# A minibinder for a DUF2958 domain-containing protein

A tyrosine on a strand marked this site on a DUF2958 domain-containing protein from Bacillota, with a tryptophan, several other hydrophobic residues and a scattering of glutamates around it. A 73-residue minibinder met this surface with its second and third helices. All structures and binding outcomes here came from computation, not experiment.

Target sequence: MKLITKELEKLFEKYPIGSQDGLAGKAKVIAKFFNPTGVGTWIITEGNKLENGDYEMFGYCHLGDDEMAELGYVMLSELENLKLPFGLKVERDLYMPKDCDLIQAMKTTGITPPSYMLEDYEKEQNNDNMDYDY

Starting binder: MSRLEIIRSFTEEFPRLRAEQERRRPDVPRSQRKSAERMFLKILAALLRGDTSQEMLIQAGQFLRKLERRARR

Computed backbone of the complex, before any changes:
């Protein structure tokens, strides 16, 4: 399957790298890519198209170990070049909810969000209760 | 990028990028620097044990790109 569509190109233009700084778990998801044969989930929130046509993407990268999973920069070419059994390739999740944020995407994937991200997410939802102790 | 190239990058790039970040951002908490060091050591240990899976190489690349962007900030 083709990982980047015209629709995703427009989303990358809307959400270049740096555009969702500070949002943490509230960042909107552009795409979820996954290995259909085993470990590997990449939940992408930002990206830049490079001169050579590759994409540098930022997102939550979970390769089967919660303790090594973290936000990081993965290249589209790294996902496209993964060699999987039976000639399979990395796939794009076609059933992501519209306007899904990073925490929602983690939960629907079965990934436990890290504590620091949940703490920020809860603060954002309770802003009126915490905001004005300046 | 080959396994040997990734291992070389870790042993050469992490101290360089750490030093650059410390120079540019002396205000960064020590705990944040220690967290990056722990992740570096986890990845390096896996590479040294011979974990050459494509997934581990992608993990190493992601980590290095994060360090590089932090060092340039």
């Amino acid at each position: 399957m083709k990982l980047i569509t015209k629709e995703l190109e427009k989303l990358f233009e809307k959400y270049p790298i740096g555009s969702q700084d500070g949002l943490a778990g509230k960042a909107k998801v552009i795409a979820k890519f996954f290995n259909p044969t085993g470990v590997g989930t990449w939940i992408i929130t930002e990206g830049n198209k490079l001169e050579n046509g590759d994409y540098e993407m930022f997102g939550y990268c979970h390769l089967g170990d919660d303790e090594m999973a973290e936000l990081g920069y993965v290249m589209l070419s790294e996902l496209e070049n993964l060699k999987l059994p039976f000639g399979l390739k990395v796939e794009r999740d076609l059933y992501m909810p519209k306007d899904c944020d990073l925490i929602q995407a983690m939960k629907t994937t079965g990934i436990t969000p890290p504590s620091y991200m949940l703490e920020d997410y809860e603060k954002e939802q309770n802003n009126d209760n915490m905001d004005y102790d300046y | 990028m080959s396994r040997l190239e990734i291992i070389r990058s870790f042993t050469e790039e992490f101290p360089r990028l750490r030093a650059e970040q410390e120079r540019r951002r002396p205000d960064v908490p020590r705990s944040q620097r220690k967290s990056a060091e722990r992740m570096f050591l986890k990845i390096l240990a896996a590479l040294l044990r011979g974990d050459t899976s494509q997934e581990m190489l992608i993990q190493a690349g992601q980590f290095l790109r994060k360090l590089e962007r932090r060092a340039r900030r």

Each design was built on the best so far, called the working design, and compared with it. Changes always refer to the binder, and target residues are labelled as such.

## The central face and its borders

The first design combined M39K and E55L. M39, on helix 2, had packed against target M68 and E70, while E55, on helix 3, had only grazed target N35, V39 and L63. Predicted affinity rose sharply, and this became the working design. K39 kept the packing and added a salt bridge to target E70, and L55 settled against target V39, W42 and L82. Pairing a charge and placing leucine in a hydrophobic patch could both have contributed.

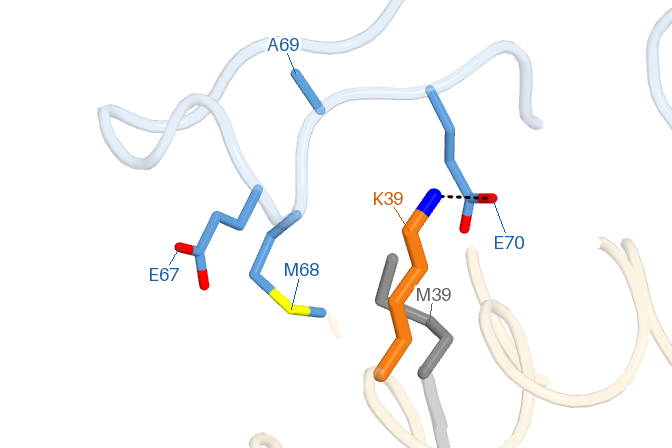
M39K beside target M68 and E70, with the old side chain gray, the new one orange and target residues blue. Each close-up shows one of several predicted models, with close polar atoms joined by dashes; only those that persist from model to model count as bonds in the text.

Next came S35A and Q59L. S35 had no steady target contact, and Q59, on helix 3, lay against target L63 and M68. The predicted effect was strongly negative. L59 kept those partners, but binder Q62 lost its hydrogen bond to target W42 and its packing on target V74. Leucine may have unsettled this polar neighbour.

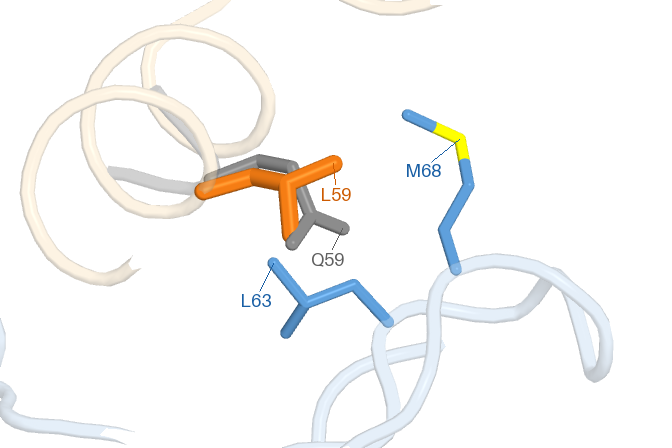
Q59L beside target L63 and M68.

F40G altered a helix 2 residue with no lasting target contact, while Q62M replaced the glutamine that bonded to target W42 and packed on target C61, Y73 and V74. The pair was expected to hurt. M62 gave up the hydrogen bond and added packing on target G72. Glycine could also have weakened helix 2, so the cost could not be assigned to methionine.

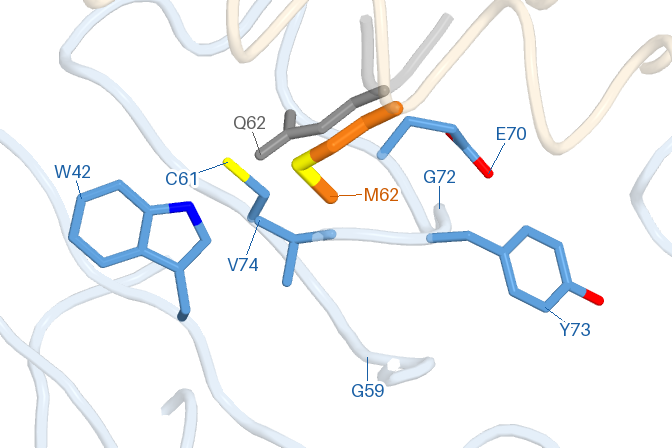
Q62M among target W42, C61, G72, Y73 and V74.

## The ends of helix 3

R25E, R65K and R70Y were tried together. R25, in a loop, had no regular partner. R65 had hydrogen-bonded to the backbone of target Y73, packed on target Y73 and M75, and formed a salt bridge with target E78. R70 had packed on target Y134 and bonded to its backbone. Predicted affinity fell steeply. No reliable binding arrangement emerged, leaving no contacts to interpret, though lysine lacks arginine's broad hydrogen-bonding group.

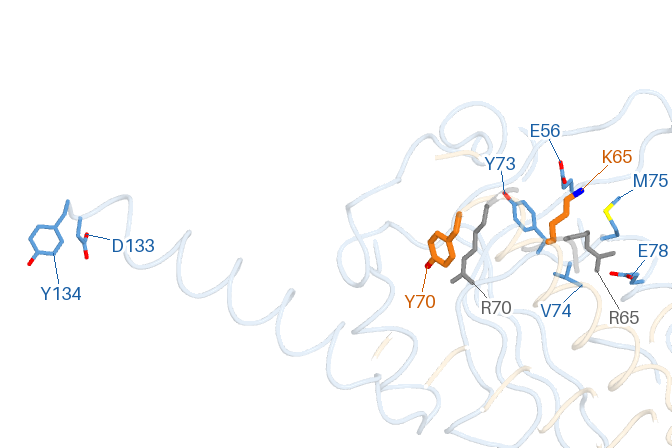
R65K and R70Y with target Y73, M75, E78 and Y134.

R25A was paired with Q54R. Q54 had rested on target L82 and K83, bonding to the latter's backbone. The predicted effect was negative. R54 bonded to the backbone of target N81 instead, and binder L55 lost contact with target L82, suggesting that the longer side chain shifted this end of the helix.

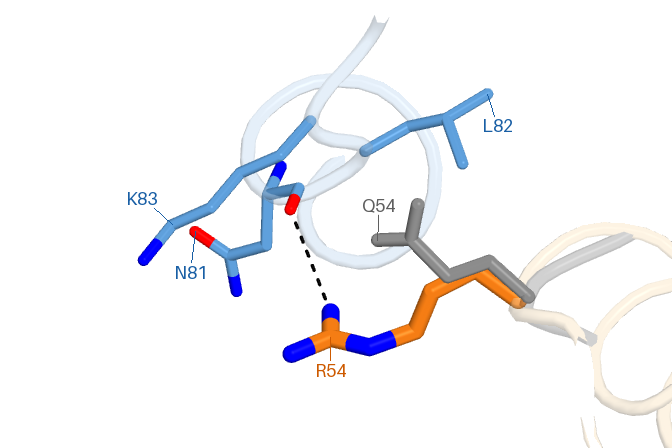
Q54R near target N81, L82 and K83.

R69V and R70Y removed adjacent arginines, the first packed on target I17 and Y73 and paired with target E56, the second bonded to target Y134. Predicted affinity dropped. V69 touched only target Y73, and Y70 kept its packing without the hydrogen bond. The lost polar contacts were a plausible cause.

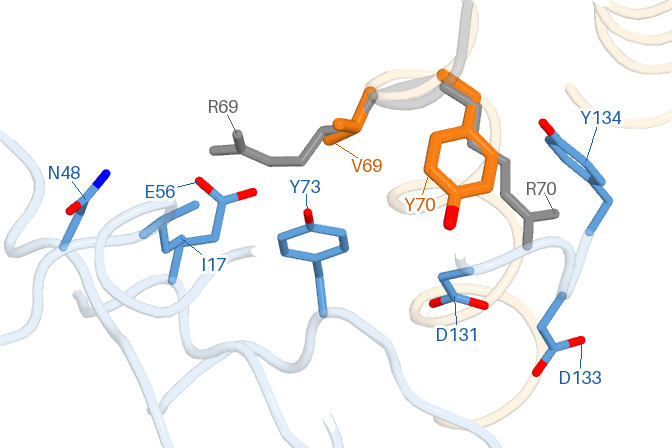
R69V and R70Y with target I17, E56, Y73 and Y134.

## The acidic rim and hydrophobic patch

K42L accompanied R70I, another replacement of the partner of target Y134. K42, on helix 2, had formed salt bridges with target D65 and E67 and packed on target M68. These changes were expected to hurt. L42 packed on target E67 and M68 but could not pair with the acids, and I70 scarcely reached the target. Both losses probably mattered.

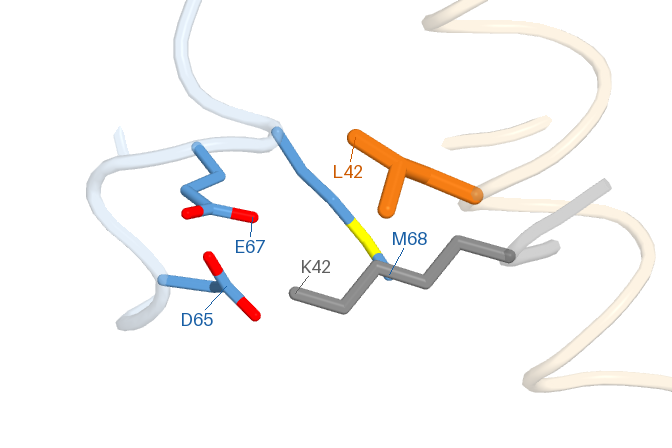
K42L beside target D65, E67 and M68.

R25A returned with F63Y, at a helix 3 position that only brushed target E70. Predicted affinity fell. Neither new residue gained a partner, while binder K42 lost its salt bridge to target E67 and binder I58 left target L82. Contacts at the changed positions did not explain this.

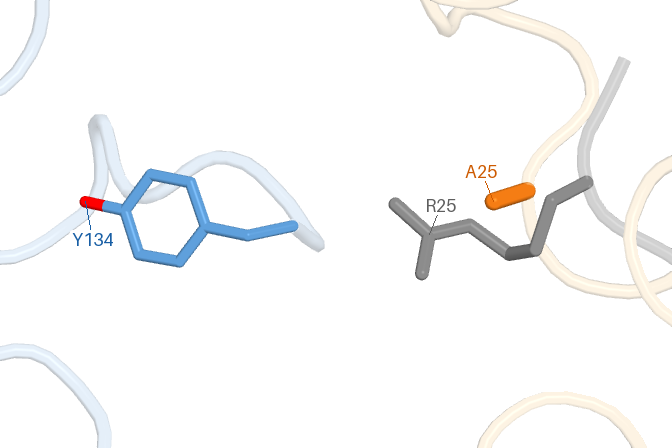
R25A with target Y134.

R25F joined L55V, which shortened the leucine lying against target V39, W42 and L82. A large negative effect was predicted. F25 found no steady partner, and V55 touched target V39 and L63 but lost W42 and L82. Valine was probably too short to span the patch, although the loop change may have contributed.

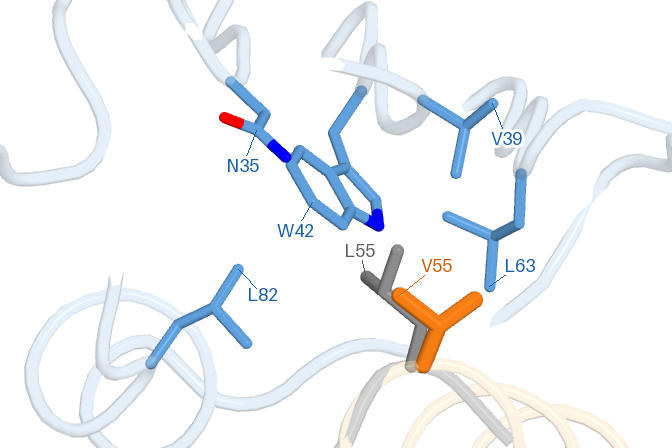
L55V among target V39, W42, L63 and L82.

K39R and R69K exchanged basic residues at the positions paired with target E70 and E56, respectively. The swap was expected to hurt. Both salt bridges survived, and R39 added a bond to the backbone of target E67, but K69 lost target I17 and binder I58 lost target L82. Preserving charge apparently did not preserve the fit.

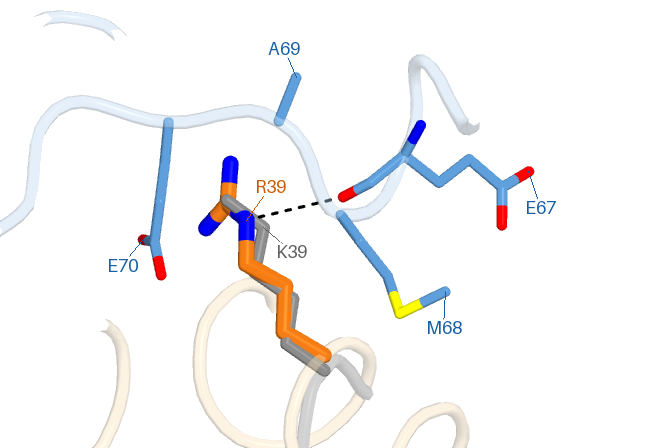
K39R beside target E67, M68 and E70.

## Around target Y73

R65I and R70I put branched hydrocarbons in place of the arginines bonded to the backbones of target Y73 and Y134. Predicted affinity fell heavily. The binder could not be placed with confidence. Since R70I had earlier appeared in a design with a milder loss, suspicion fell on position 65.

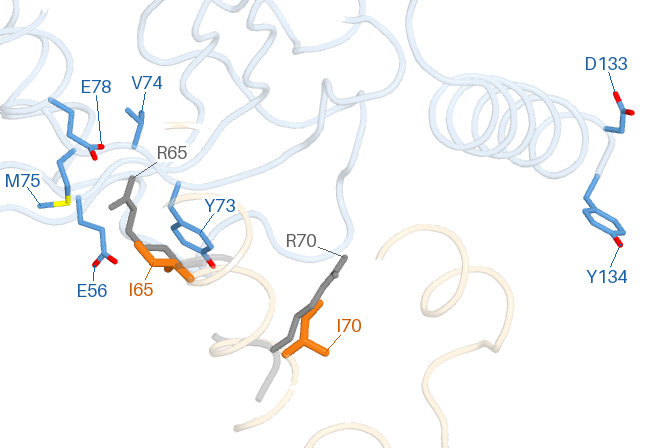
R65I and R70I with target Y73, E78 and Y134.

R65K, R69T and R70M replaced the arginines serving target E78, E56 and Y134. The predicted effect was again strongly negative. K65 turned to target E56, abandoning target E78 and the Y73 backbone. T69 only packed on target Y73, and M70 had no steady contact. Every design lacking R65 had fared much worse, suggesting an anchoring role, though each also lacked R70.

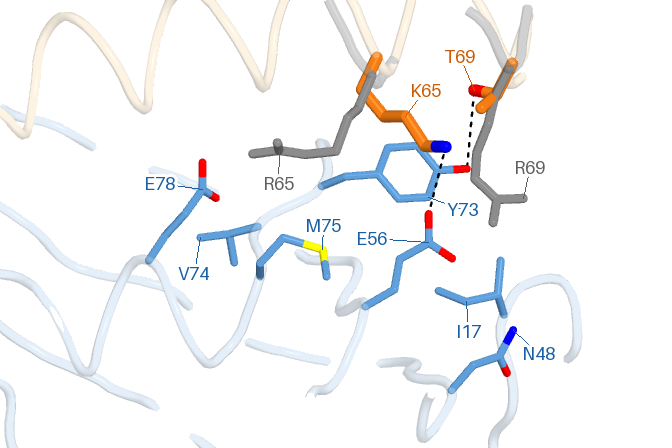
R65K and R69T with target E56, Y73 and E78.

## Along the face of helix 3

Q21M, at a helix 1 position without target contacts, came with Q59L and Q62M. These two glutamines had faced target L63 and M68, and target W42, C61, Y73 and V74, respectively. Predicted affinity declined. L59 added target C61, and M62 packed on target W42 and G72 as well as the remaining old partners. The broader packing did not account for the decline.

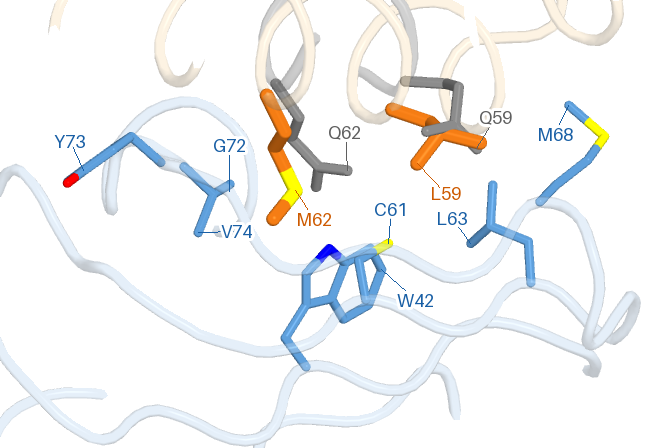
Q59L and Q62M among target W42, C61, L63, M68 and Y73.

The next design carried R25Y, Q54E and G61R. R25 had been free of the target, Q54 had bonded to the backbone of target K83, and G61 had barely met target Y73 and E78. The set was expected to hurt considerably. Y25 reached target M130 and R61 paired with target E78, but E54 lost target K83, binder L55 lost target L82, and binder Q62 lost target Y73. The new contacts seemed to come at the expense of central packing.

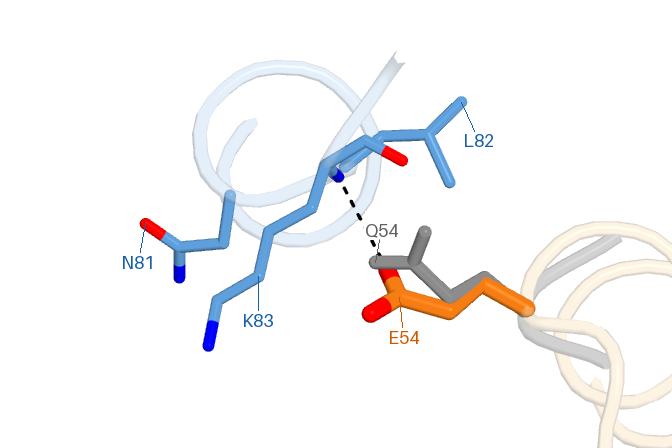
Q54E near target N81, L82 and K83.

Q59L and Q62M again replaced the two central glutamines, now alongside L47M, a helix 2 position with no steady target contact. The predicted effect was positive, and this became the working design. L59 packed on target C61, L63 and M68, and M62 on target W42, C61, G72, Y73 and V74. Binder K39 gained bonds to the backbone of target E67 and A69. The hydrophobic pair plausibly suited this surface, but only in context: it had lost with Q21M, and neither M21 nor M47 had contacts that explained the difference.

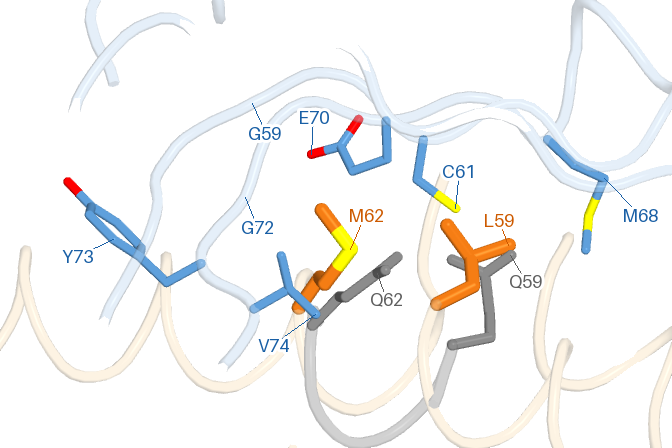
Q59L and Q62M among target C61, M68, G72, Y73 and V74.

## The periphery

S35A and A71I changed residues on helices 2 and 3 that had no persistent target contact. Predicted affinity rose, and both were carried into the working design. Neither new residue engaged the target, but binder K39 gained a bond to the backbone of target M68 and binder R69 packed on target I17, while some packing elsewhere was lost. An indirect effect on helix stability or positioning was possible. The result also suggested that S35A was not inherently responsible for the earlier loss with Q59L.

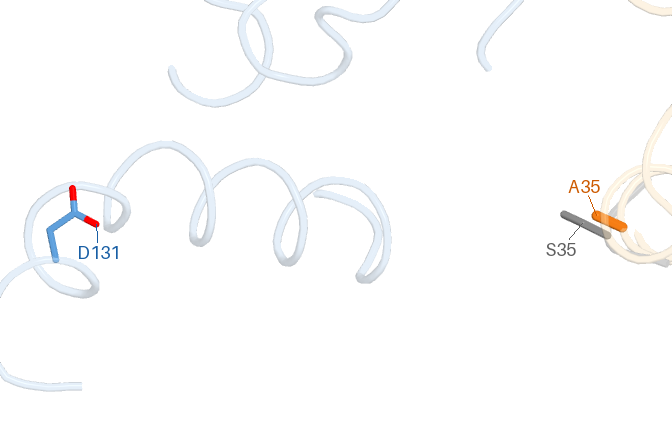
S35A with target D131.

K34R, at a position without target partners, was combined with R69H, which replaced the arginine touching target I17, E56 and Y73. Predicted affinity was about the same, and the working design stayed. H69 lost target I17 but hydrogen-bonded to target E56 and still packed on target Y73, perhaps preserving enough of arginine's role.

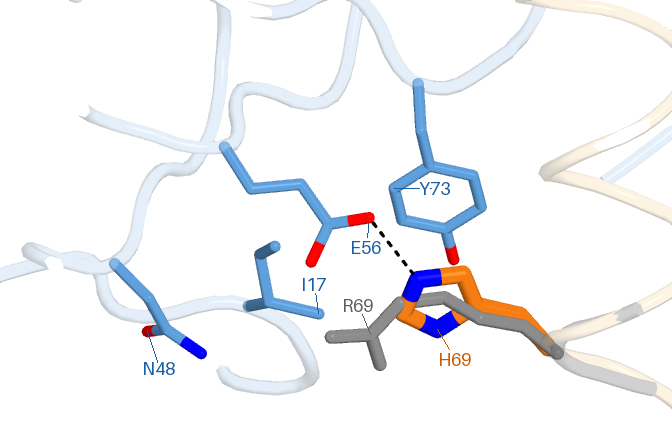
R69H near target I17, E56 and Y73.

L4E and I6V altered helix 1 residues away from the target. The predicted effect was neutral, so neither was kept. The new side chains also made no contact, consistent with their distance from the interface.

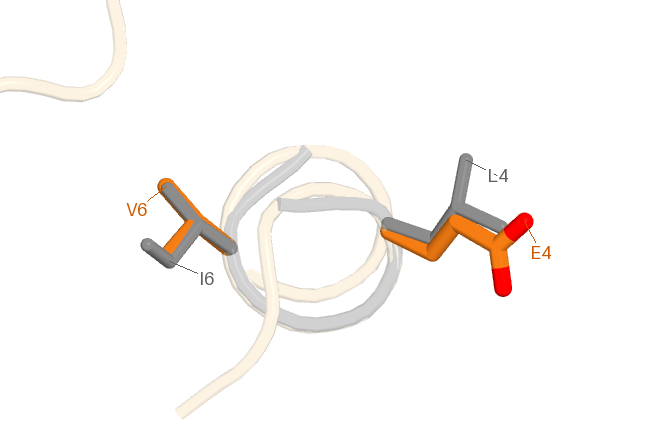
L4E and I6V, with no target residue close enough to be drawn.

E22A changed a non-contacting helix 1 residue, and A46R a helix 2 residue that just grazed target M68. Predicted affinity held level, and the pair was set aside. R46 formed a salt bridge with target D65 and packed on target M68, but binder K39 lost packing on target E70 and binder L59 on target C61. Gains and losses may have cancelled.

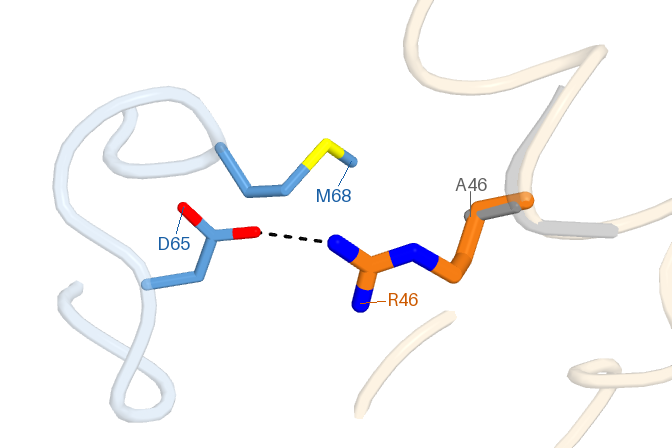
A46R beside target D65 and M68.

## What the target favored

The best design carried S35A, M39K, L47M, E55L, Q59L, Q62M and A71I. Its interface was modelled with confidence, and its predicted binding was far better than the starting binder's.

Final binder: MSRLEIIRSFTEEFPRLRAEQERRRPDVPRSQRKAAERKFLKILAAMLRGDTSQLMLILAGMFLRKLERRIRR

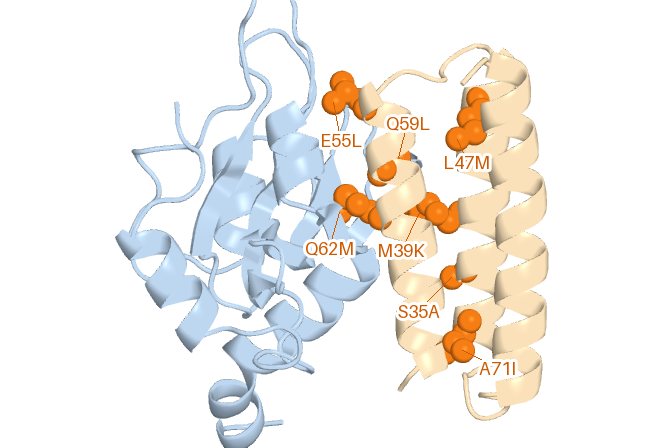
The final complex, with the target pale blue, the binder pale orange and side chains that differ from the start as orange spheres.

The predictions favored a hydrophobic stripe on helix 3: L55 and I58 against target W42 and L82, L59 against target C61, L63 and M68, and M62 over the target strand from G72 to V74. Leucine and methionine at 59 and 62 were favored only together, and only in one of the two backgrounds tried.

Around that stripe, the predictions favored basic side chains facing the target's acids: K39 and K66 at target E70, K42 at target E67, and especially R65, bridging target E78 and the Y73 backbone. Position 69 appeared to need arginine or histidine to meet target E56 and Y73, and position 54 a glutamine for the target K83 backbone.

Although changes never came singly, the predictions argued against replacing R65 or R70, shortening L55, putting a charge at 54, removing the charge at 42, or adding rim contacts at the expense of central packing.